# Minibinder design against FabR

The target is the HTH-type transcriptional repressor FabR from Pseudomonadota.

Target sequence: MTKPTPTTDPKDKLTRTERKDITRNSLLQAALALMGEGRSFTSLGIREIAREAGMVPNAFYRHFRNTDELGLELVEEMGIALRRLLREARQTDTANTDIVRRSVQVYRRYVVDNRLLFLFVSSERSGGSRILRMAIRNEVAHFTNEMAQDFRRLGAYKDLSTASLQMVCGLIVTTMLAAAPEILDLPPDQPMLEAEMTENFVKQLQLVLIGASSWKEDPRKA

Starting binder sequence: MKKFDFKEFLKEKAKNFFSGLLYIIFFGIALKLAYDNGAFSDDEKENVEEFLKFYSKLLDKLEK

A model of the two together, with the target as the first chain:
Amino acid sequence: MTKPTPTTDPKDKLTRTERKDITRNSLLQAALALMGEGRSFTSLGIREIAREAGMVPNAFYRHFRNTDELGLELVEEMGIALRRLLREARQTDTANTDIVRRSVQVYRRYVVDNRLLFLFVSSERSGGSRILRMAIRNEVAHFTNEMAQDFRRLGAYKDLSTASLQMVCGLIVTTMLAAAPEILDLPPDQPMLEAEMTENFVKQLQLVLIGASSWKEDPRKA
Amino acid sequence: MKKFDFKEFLKEKAKNFFSGLLYIIFFGIALKLAYDNGAFSDDEKENVEEFLKFYSKLLDKLEK
């Protein structure tokens, strides 16, 4: 086992595995930065991403086969950021009775704090990469199916078929995701516009759940 | 009626790689709206009300 040679670069104090992780993350952050300049992910070339990360183009290939593989990692990164926020629940409540509006405001803050990642997902849901469209669609389906299962665990909508409950949950999930670009386009310091957007969003979700309560099953599926 | 274990629910969803927090927020919204719109019988409402109470405490944390 050889000792690393000391330099002024902090990366030289790291193990080989740690240096690889830092370099890989630099490529991810470079792609996000270029998209923050208004570029779609599919317009990005390997050379541009490597240059933005301070690397030669061949260094990209040590980490990813192509930009689609990098894009799949960006989708995964949105999921990982969550765990650091959930670790320890504290009690102490100053009850606000409007749980839905509070939840929408927390979602809004999460979208703003992860702006580039939500722009990426919103863009690639309808973008040119079939691989990324399929991956995002599969994540939406996973959300939807988990939500339907958790509703069943709690006894919701006992008279709805599984397919109908999944349809309802799918509308909820896709409506929430569609709100992200609207949240990001909201001008700063506009509390009346923010309130109007929130109320419209809540009304859309209410309409879905009102519809679910009135839904008539196809007798052929009973 | 079996009590819903919110801590175990959080641990389960945190293992999902895409977004445990997004899921919990989406589910919390959906659950509250479903509760308000008649999705649950009286036997089930107490379990859901306890879930929503824990969820409200989580929101207090997430808001700051």

All structures and the effects of all edits are computed predictions, not measurements.

1. The Phe4Trp/Leu31Ile mutant shows reduced predicted binding. Binder position 4, in a loop, still rests on target Leu154, and position 31 in helix 2 still meets target Phe151 and Leu154. Helix 3 loses packing on target Ser103 and Arg90, but the contacts at the edited sites do not explain the decline.

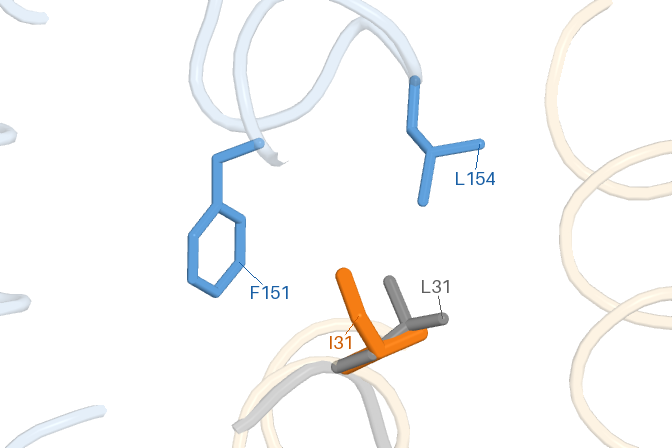
Leu31Ile beside target Phe151 and Leu154, with the old side chain gray, the new one orange and target residues blue. Here and below, any dashes link polar atoms that lie close in one sampled model; the text follows the consensus of the predictions, so the two can differ.

2. If Lys15Glu/Phe26Leu/Ala34Ile is made, binding is predicted to be poorer. Binder Phe26 in helix 2 reaches target Tyr107, Phe143, Val173, Met176 and Leu177, whereas leucine keeps only Tyr107 and Met176. Binder Ile34 adds target Leu209, position 15 has no stable contact either way, and the binder shifts. An underfilled hydrophobic pocket at position 26 is a plausible cause, though that edit is not isolated.

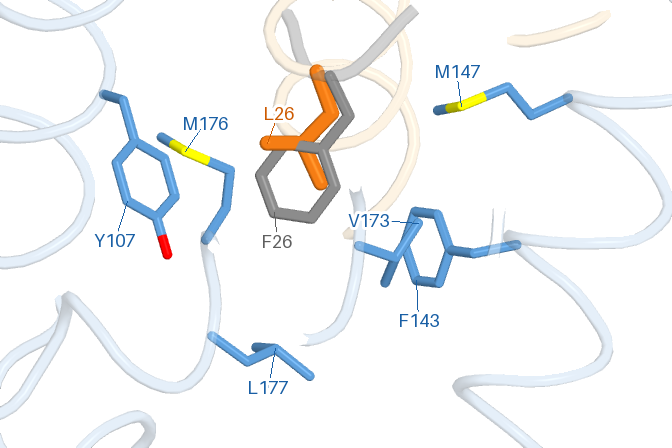
Phe26Leu among target Tyr107, Phe143, Val173, Met176 and Leu177.

3. According to the structural model, Ala14Ser/Leu21Ile leaves binding about the same. Binder position 14 in helix 1 loses its backbone hydrogen bond to target Arg83. In helix 2, position 21 trades target Leu82, Leu85 and Leu86 for Tyr110, so one nonpolar surface may stand in for another. The starting design remains the parent sequence.

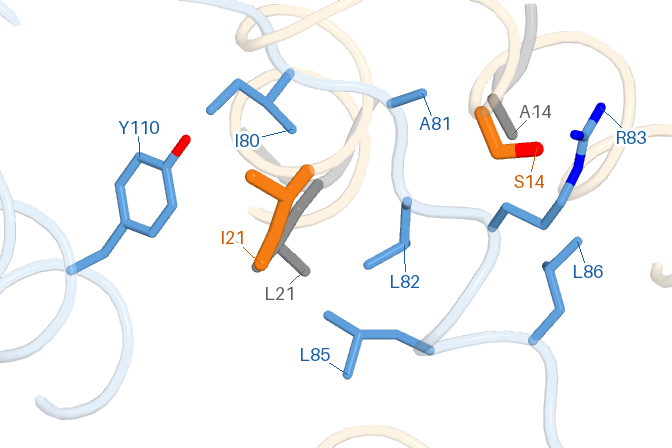
Leu21Ile and Ala14Ser with target Leu82, Arg83, Leu85, Leu86 and Tyr110.

4. Tyr23Arg/Ala34Gln seems to hurt predicted binding badly, and the binder can no longer be placed reliably. In the parent's helix 2, Tyr23 lies against target Phe143, Glu146 and Met147, hydrogen-bonding to the backbone of the latter two and to Asp150. Binder Ala34 fits against target Phe151 and Tyr157. Arginine might seem suited to the nearby acids, but long polar side chains probably fit one or both of these ring-lined sites poorly.

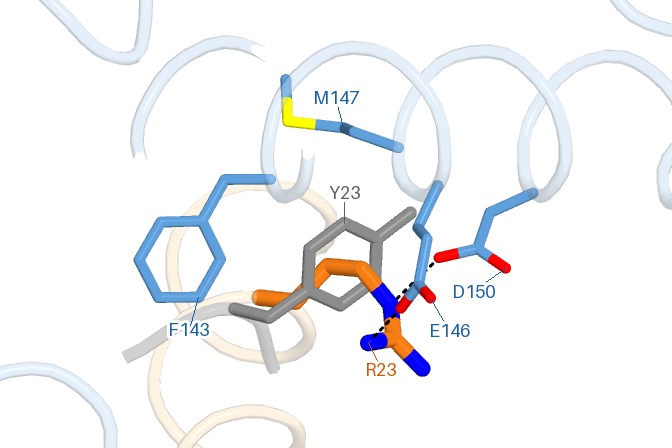
Tyr23Arg with target Phe143, Glu146, Met147 and Asp150.

5. Phe17Pro/Phe54Asp is predicted to be a large improvement. Binder Phe17, at the start of helix 2, only grazes target Gly79, Ile80 and Arg83, and Phe54 in helix 3 has no stable contact. Neither replacement holds the target steadily here, but binder Phe4 gains target Asp150 and Arg153, and binder Ile29 gains target Val104. The benefit may be indirect: proline suits the start of a helix, and aspartate suits solvent better than phenylalanine does. Both edits enter the parent sequence.

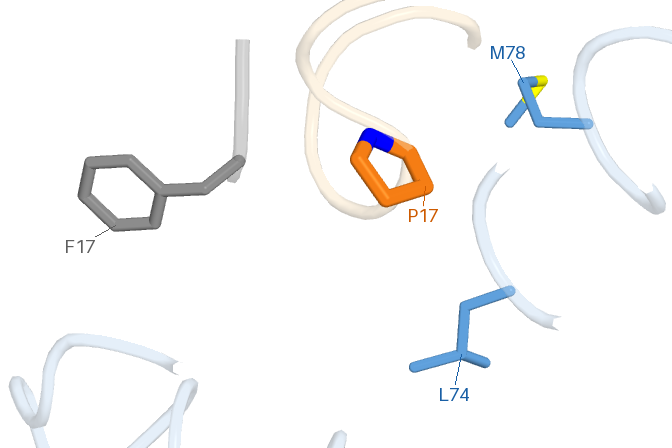
Phe17Pro near target Leu74 and Met78, with the old binder laid onto the new pose.

6. The Leu52Met/Leu59Phe mutant is dropped, as its predicted binding is far worse. In helix 3, position 52 loses a glancing contact with target Ile99, while position 59 keeps target Ile99 and Ser103 and swaps Arg102 for Val106. Binder Tyr55 and Ser56 both leave target Ile99, and Tyr55 loses its hydrogen bond to target Ser103. The bulkier ring may disturb how this helix sits.

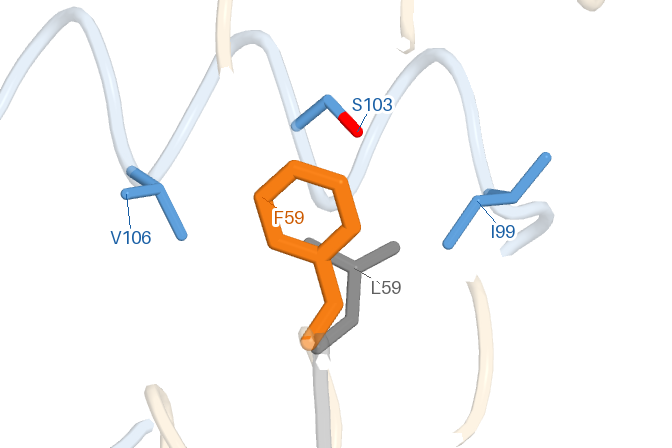
Leu59Phe with target Ile99, Ser103 and Val106, the old binder superimposed on the new pose.

7. The Phe18Leu/Ser56Ile/Asp60Arg mutant shows essentially unchanged predicted binding and is not kept. Binder Leu18 touches target Glu76 and Gly79, where the parent's Phe18 has no consistent partner. In helix 3, Ile56 stays on target Ile99 but loses the hydrogen bond to target Arg102. Binder Arg60 turns a salt bridge with that arginine into a like-charge approach, while hydrogen-bonding to target Thr94. Either the lost links are dispensable or the gains offset them.

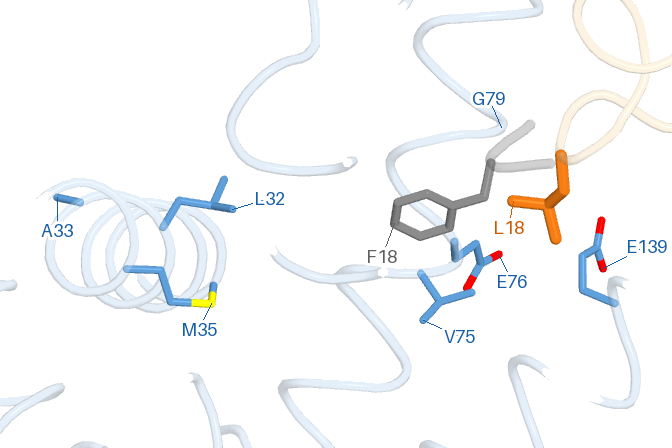
Phe18Leu near target Met35, Val75, Glu76, Gly79 and Glu139.

8. If Glu12Phe/Phe26Lys/Glu44Phe is made, binding is expected to be far poorer, and no reliable complex emerges. The edits remove the glutamates that form salt bridges with target Arg153 and Lys158. They also put a charge at binder position 26, whose ring sits among target Tyr107, Phe143, Val173, Met176 and Leu177. Burying lysine there is probably costly, although the lost bridges may contribute.

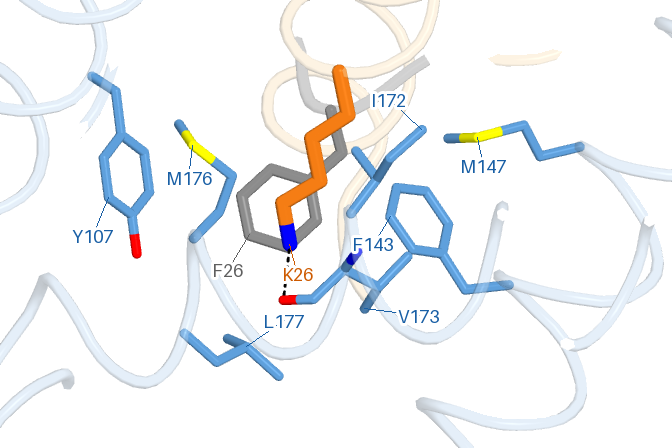
Phe26Lys among target Tyr107, Phe143, Val173, Met176 and Leu177.

9. According to the structural model, Leu33His/Asp60Gly greatly decreases binding. Binder His33 in helix 2 keeps leucine's neighbors, target Val100, Leu205, Gln206 and Leu209, but brings a polar ring to a mostly aliphatic site. Binder Gly60 loses the salt bridge to target Arg102. Mutant 7 tolerates losing that bridge, so histidine's polarity or glycine's weakening of helix 3 is the likelier cause.

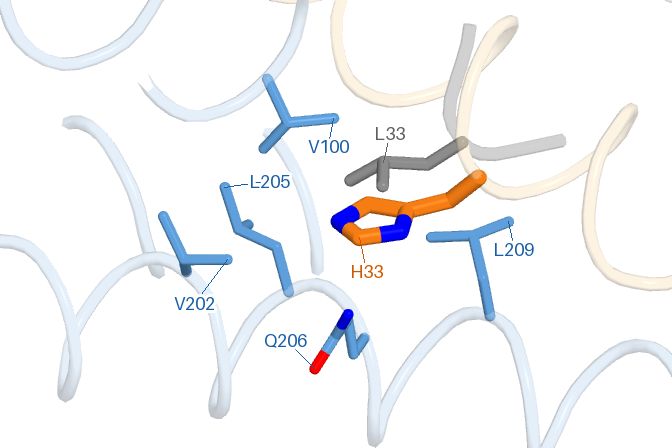
Leu33His with target Val100, Leu205, Gln206 and Leu209.

10. Asn16Ser/Ala39Asn/Lys61Glu seems to hurt predicted binding. Binder Ala39, in the loop after helix 2, pairs backbone to backbone with target Tyr157. Asparagine hydrogen-bonds to that tyrosine differently and also reaches the backbone of target Leu209, while binder Ala30 loses target Met147 and Phe151. Binder position 16 stays unengaged, and Glu61 settles against target Ala89. The new polar contacts may come at the expense of helix 2 packing.

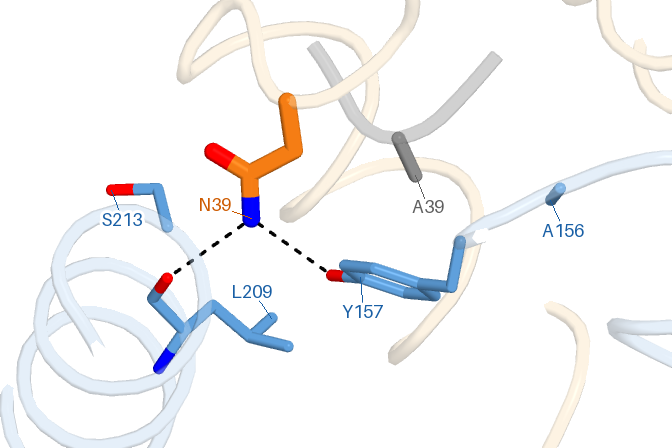
Ala39Asn with target Ala156, Tyr157, Leu209 and Ser213.

11. Leu33Met/Asn37Glu/Leu58Asp is predicted to be a large setback. Binder Met33 retains leucine's contacts, but Glu37 loses the packing on target Ile210 and the backbone hydrogen bond to target Ser213. In helix 3, Asp58 gives up a light touch on target Leu85. The binder shifts, and its Leu31 leaves target Phe151. New negative charges near nonpolar surfaces could be responsible, but the edits cannot be separated.

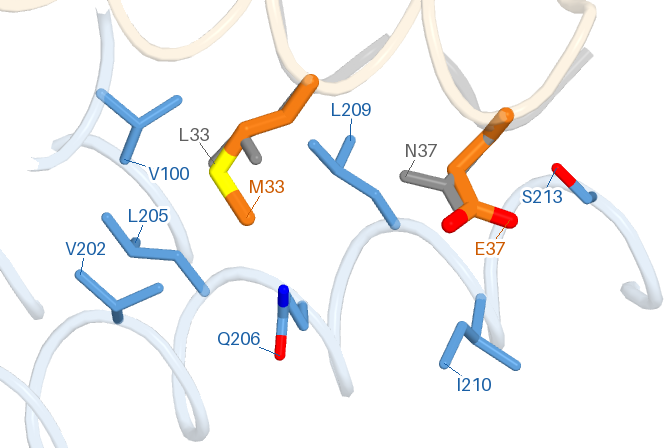
Leu33Met and Asn37Glu with target Val100, Leu205, Leu209, Ile210 and Ser213.

12. The Phe6Val/Leu22Ile/Glu63Arg mutant is dropped, with far worse modelled binding. Binder Ile22 in helix 2 keeps target Tyr110 and Phe143 but loses Tyr107 and Phe118, suggesting that a side chain branched near the backbone fills this aromatic cluster less well. Binder Arg63 replaces a salt bridge to target Arg102 with a like charge, which may add to the cost. Position 6 stays off the interface.

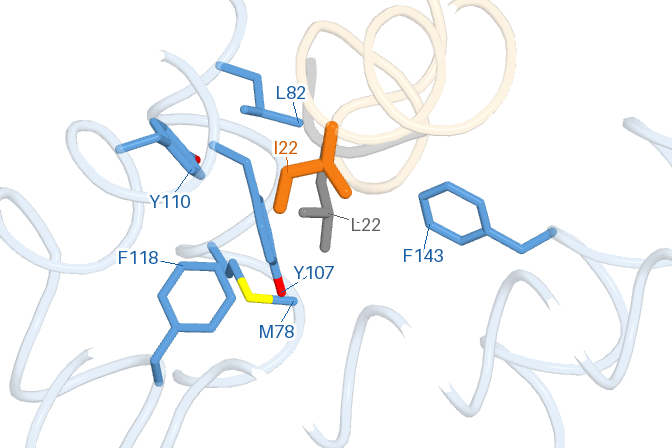
Leu22Ile among target Tyr107, Tyr110, Phe118 and Phe143.

13. The Tyr23Trp/Leu58Ile mutant shows greatly reduced predicted binding. Binder Trp23 covers target Phe143, Glu146, Met147 and Asp150 but makes none of tyrosine's hydrogen bonds. Binder Ile58 sits more firmly on target Leu85. Together with mutant 4, this suggests that position 23 needs tyrosine's ring size and hydroxyl, although neither mutant changes it alone.

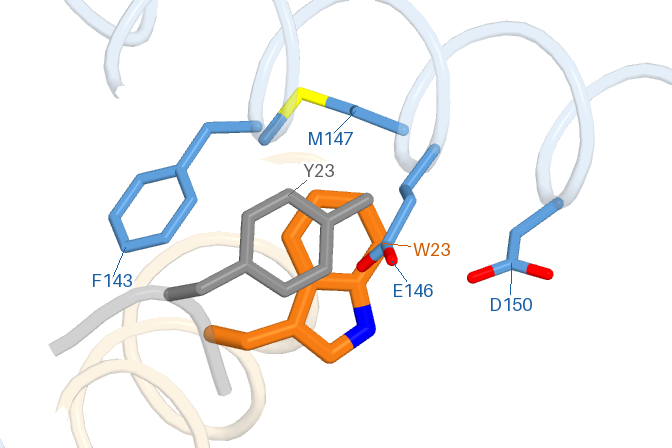
Tyr23Trp with target Phe143, Glu146, Met147 and Asp150.

14. If Lys7Trp/Lys32Arg/Ser56Asn is made, binding is predicted to be better. Binder Lys7 in helix 1 has no stable contact, whereas tryptophan reaches target Leu86 and Ala89. Binder Arg32 lies on target Ile99 and Val100, as lysine does. Binder Asn56 keeps target Ile99 and Arg102, and adds packing on target Thr94 and a hydrogen bond to the backbone of target Asn96. Added nonpolar cover and the amide's longer reach may both help. All three edits join the parent sequence.

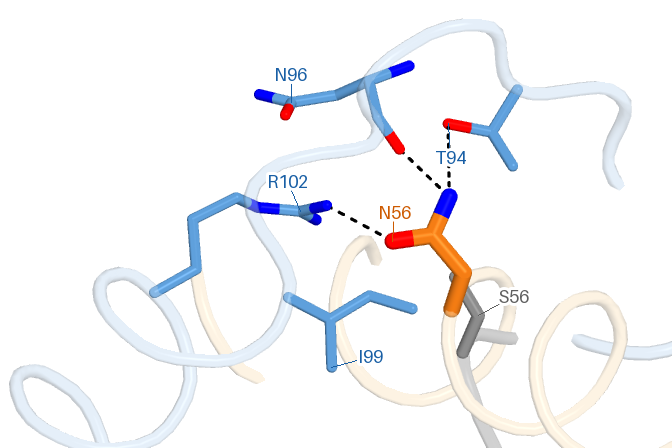
Ser56Asn with target Thr94, Asn96, Ile99 and Arg102.

15. According to the structural model, Asp5Ser/Leu33Ile leaves binding about the same, and the parent sequence stands. Binder position 5 is a loop residue with no lasting target contact. Binder Ile33 keeps target Val100, Leu205, Gln206 and Leu209, so this site appears to accept another aliphatic side chain of leucine's size.

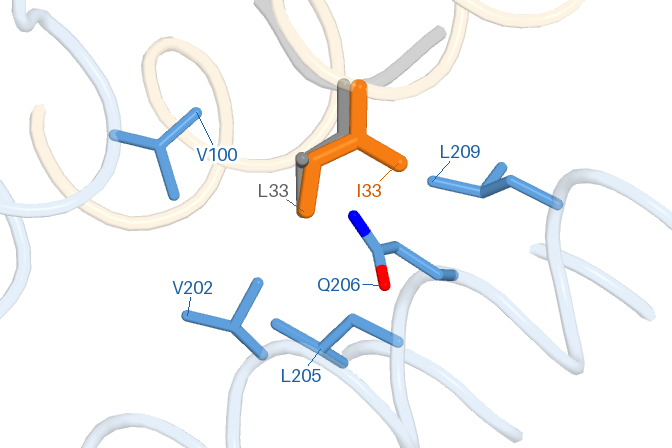
Leu33Ile with target Val100, Leu205, Gln206 and Leu209.

16. Arg32Lys/Leu33Ile/Leu58Tyr seems to hurt predicted binding. Binder positions 32 and 33 keep their partners. The parent's Leu58 now rests on target Leu85 and Ala89, but tyrosine only brushes target Leu86, and binder Leu59 loses target Ser103 and Val106. Since mutant 15 tolerates Ile33, a poor fit of the ring in helix 3 is plausible, though the return to Lys32 may also matter.

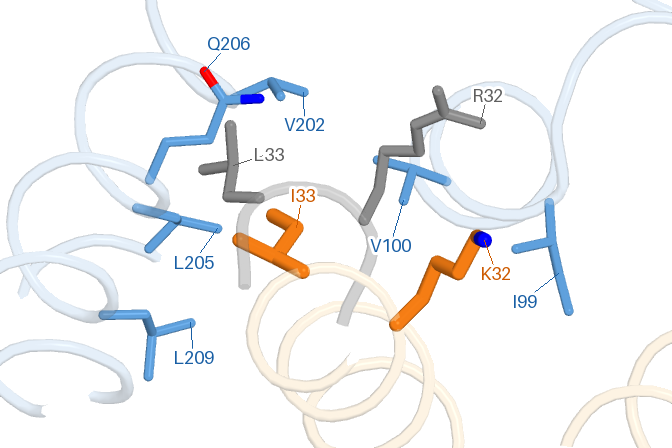
Leu33Ile and Arg32Lys with target Ile99, Val100, Leu205, Gln206 and Leu209.

The best design is mutant 14, which carries Lys7Trp/Phe17Pro/Lys32Arg/Phe54Asp/Ser56Asn. Its interface is modelled with confidence, and it is predicted to bind far better than the start.

Final binder sequence: MKKFDFWEFLKEKAKNPFSGLLYIIFFGIALRLAYDNGAFSDDEKENVEEFLKDYNKLLDKLEK

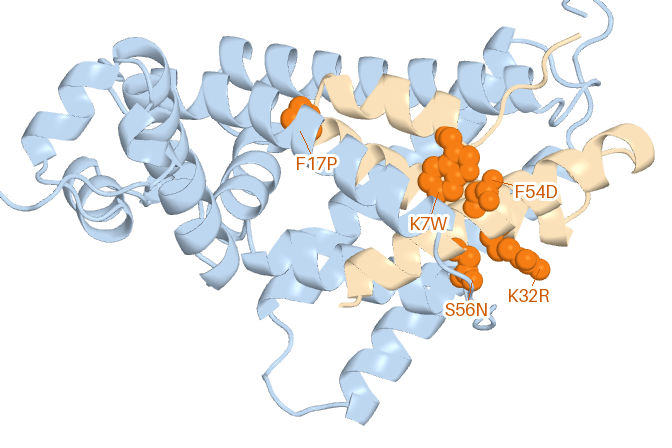
The final complex, with the target pale blue, the binder pale orange and side chains that differ from the start as orange spheres.

The predictions favor a hydrophobic helix 2 as the core of the interface, although every preference is inferred from grouped edits. They favor binder Leu22 and Phe26 against target Tyr107 and Phe143, Tyr23 hydrogen-bonded to target Asp150, and leucine or isoleucine at position 33 against target Leu205 and Leu209. Small alanines suit binder positions 34 and 39 beside target Tyr157, and neutral Asn37 suits target Ile210 and Ser213.

Around that core, the favored binder has Trp7 on target Leu86, Asn56 reaching the target loop at Thr94 and Asn96, leucines at positions 58 and 59, and acidic residues facing target Arg102, Arg153 and Lys158. Pro17 and Asp54 together are preferred to phenylalanines that hardly engage the target. The predictions disfavor designs that put positive charge at binder positions 23 or 26, reshape positions 22, 23 or 26, place histidine at 33, or add aromatic bulk at 58 or 59.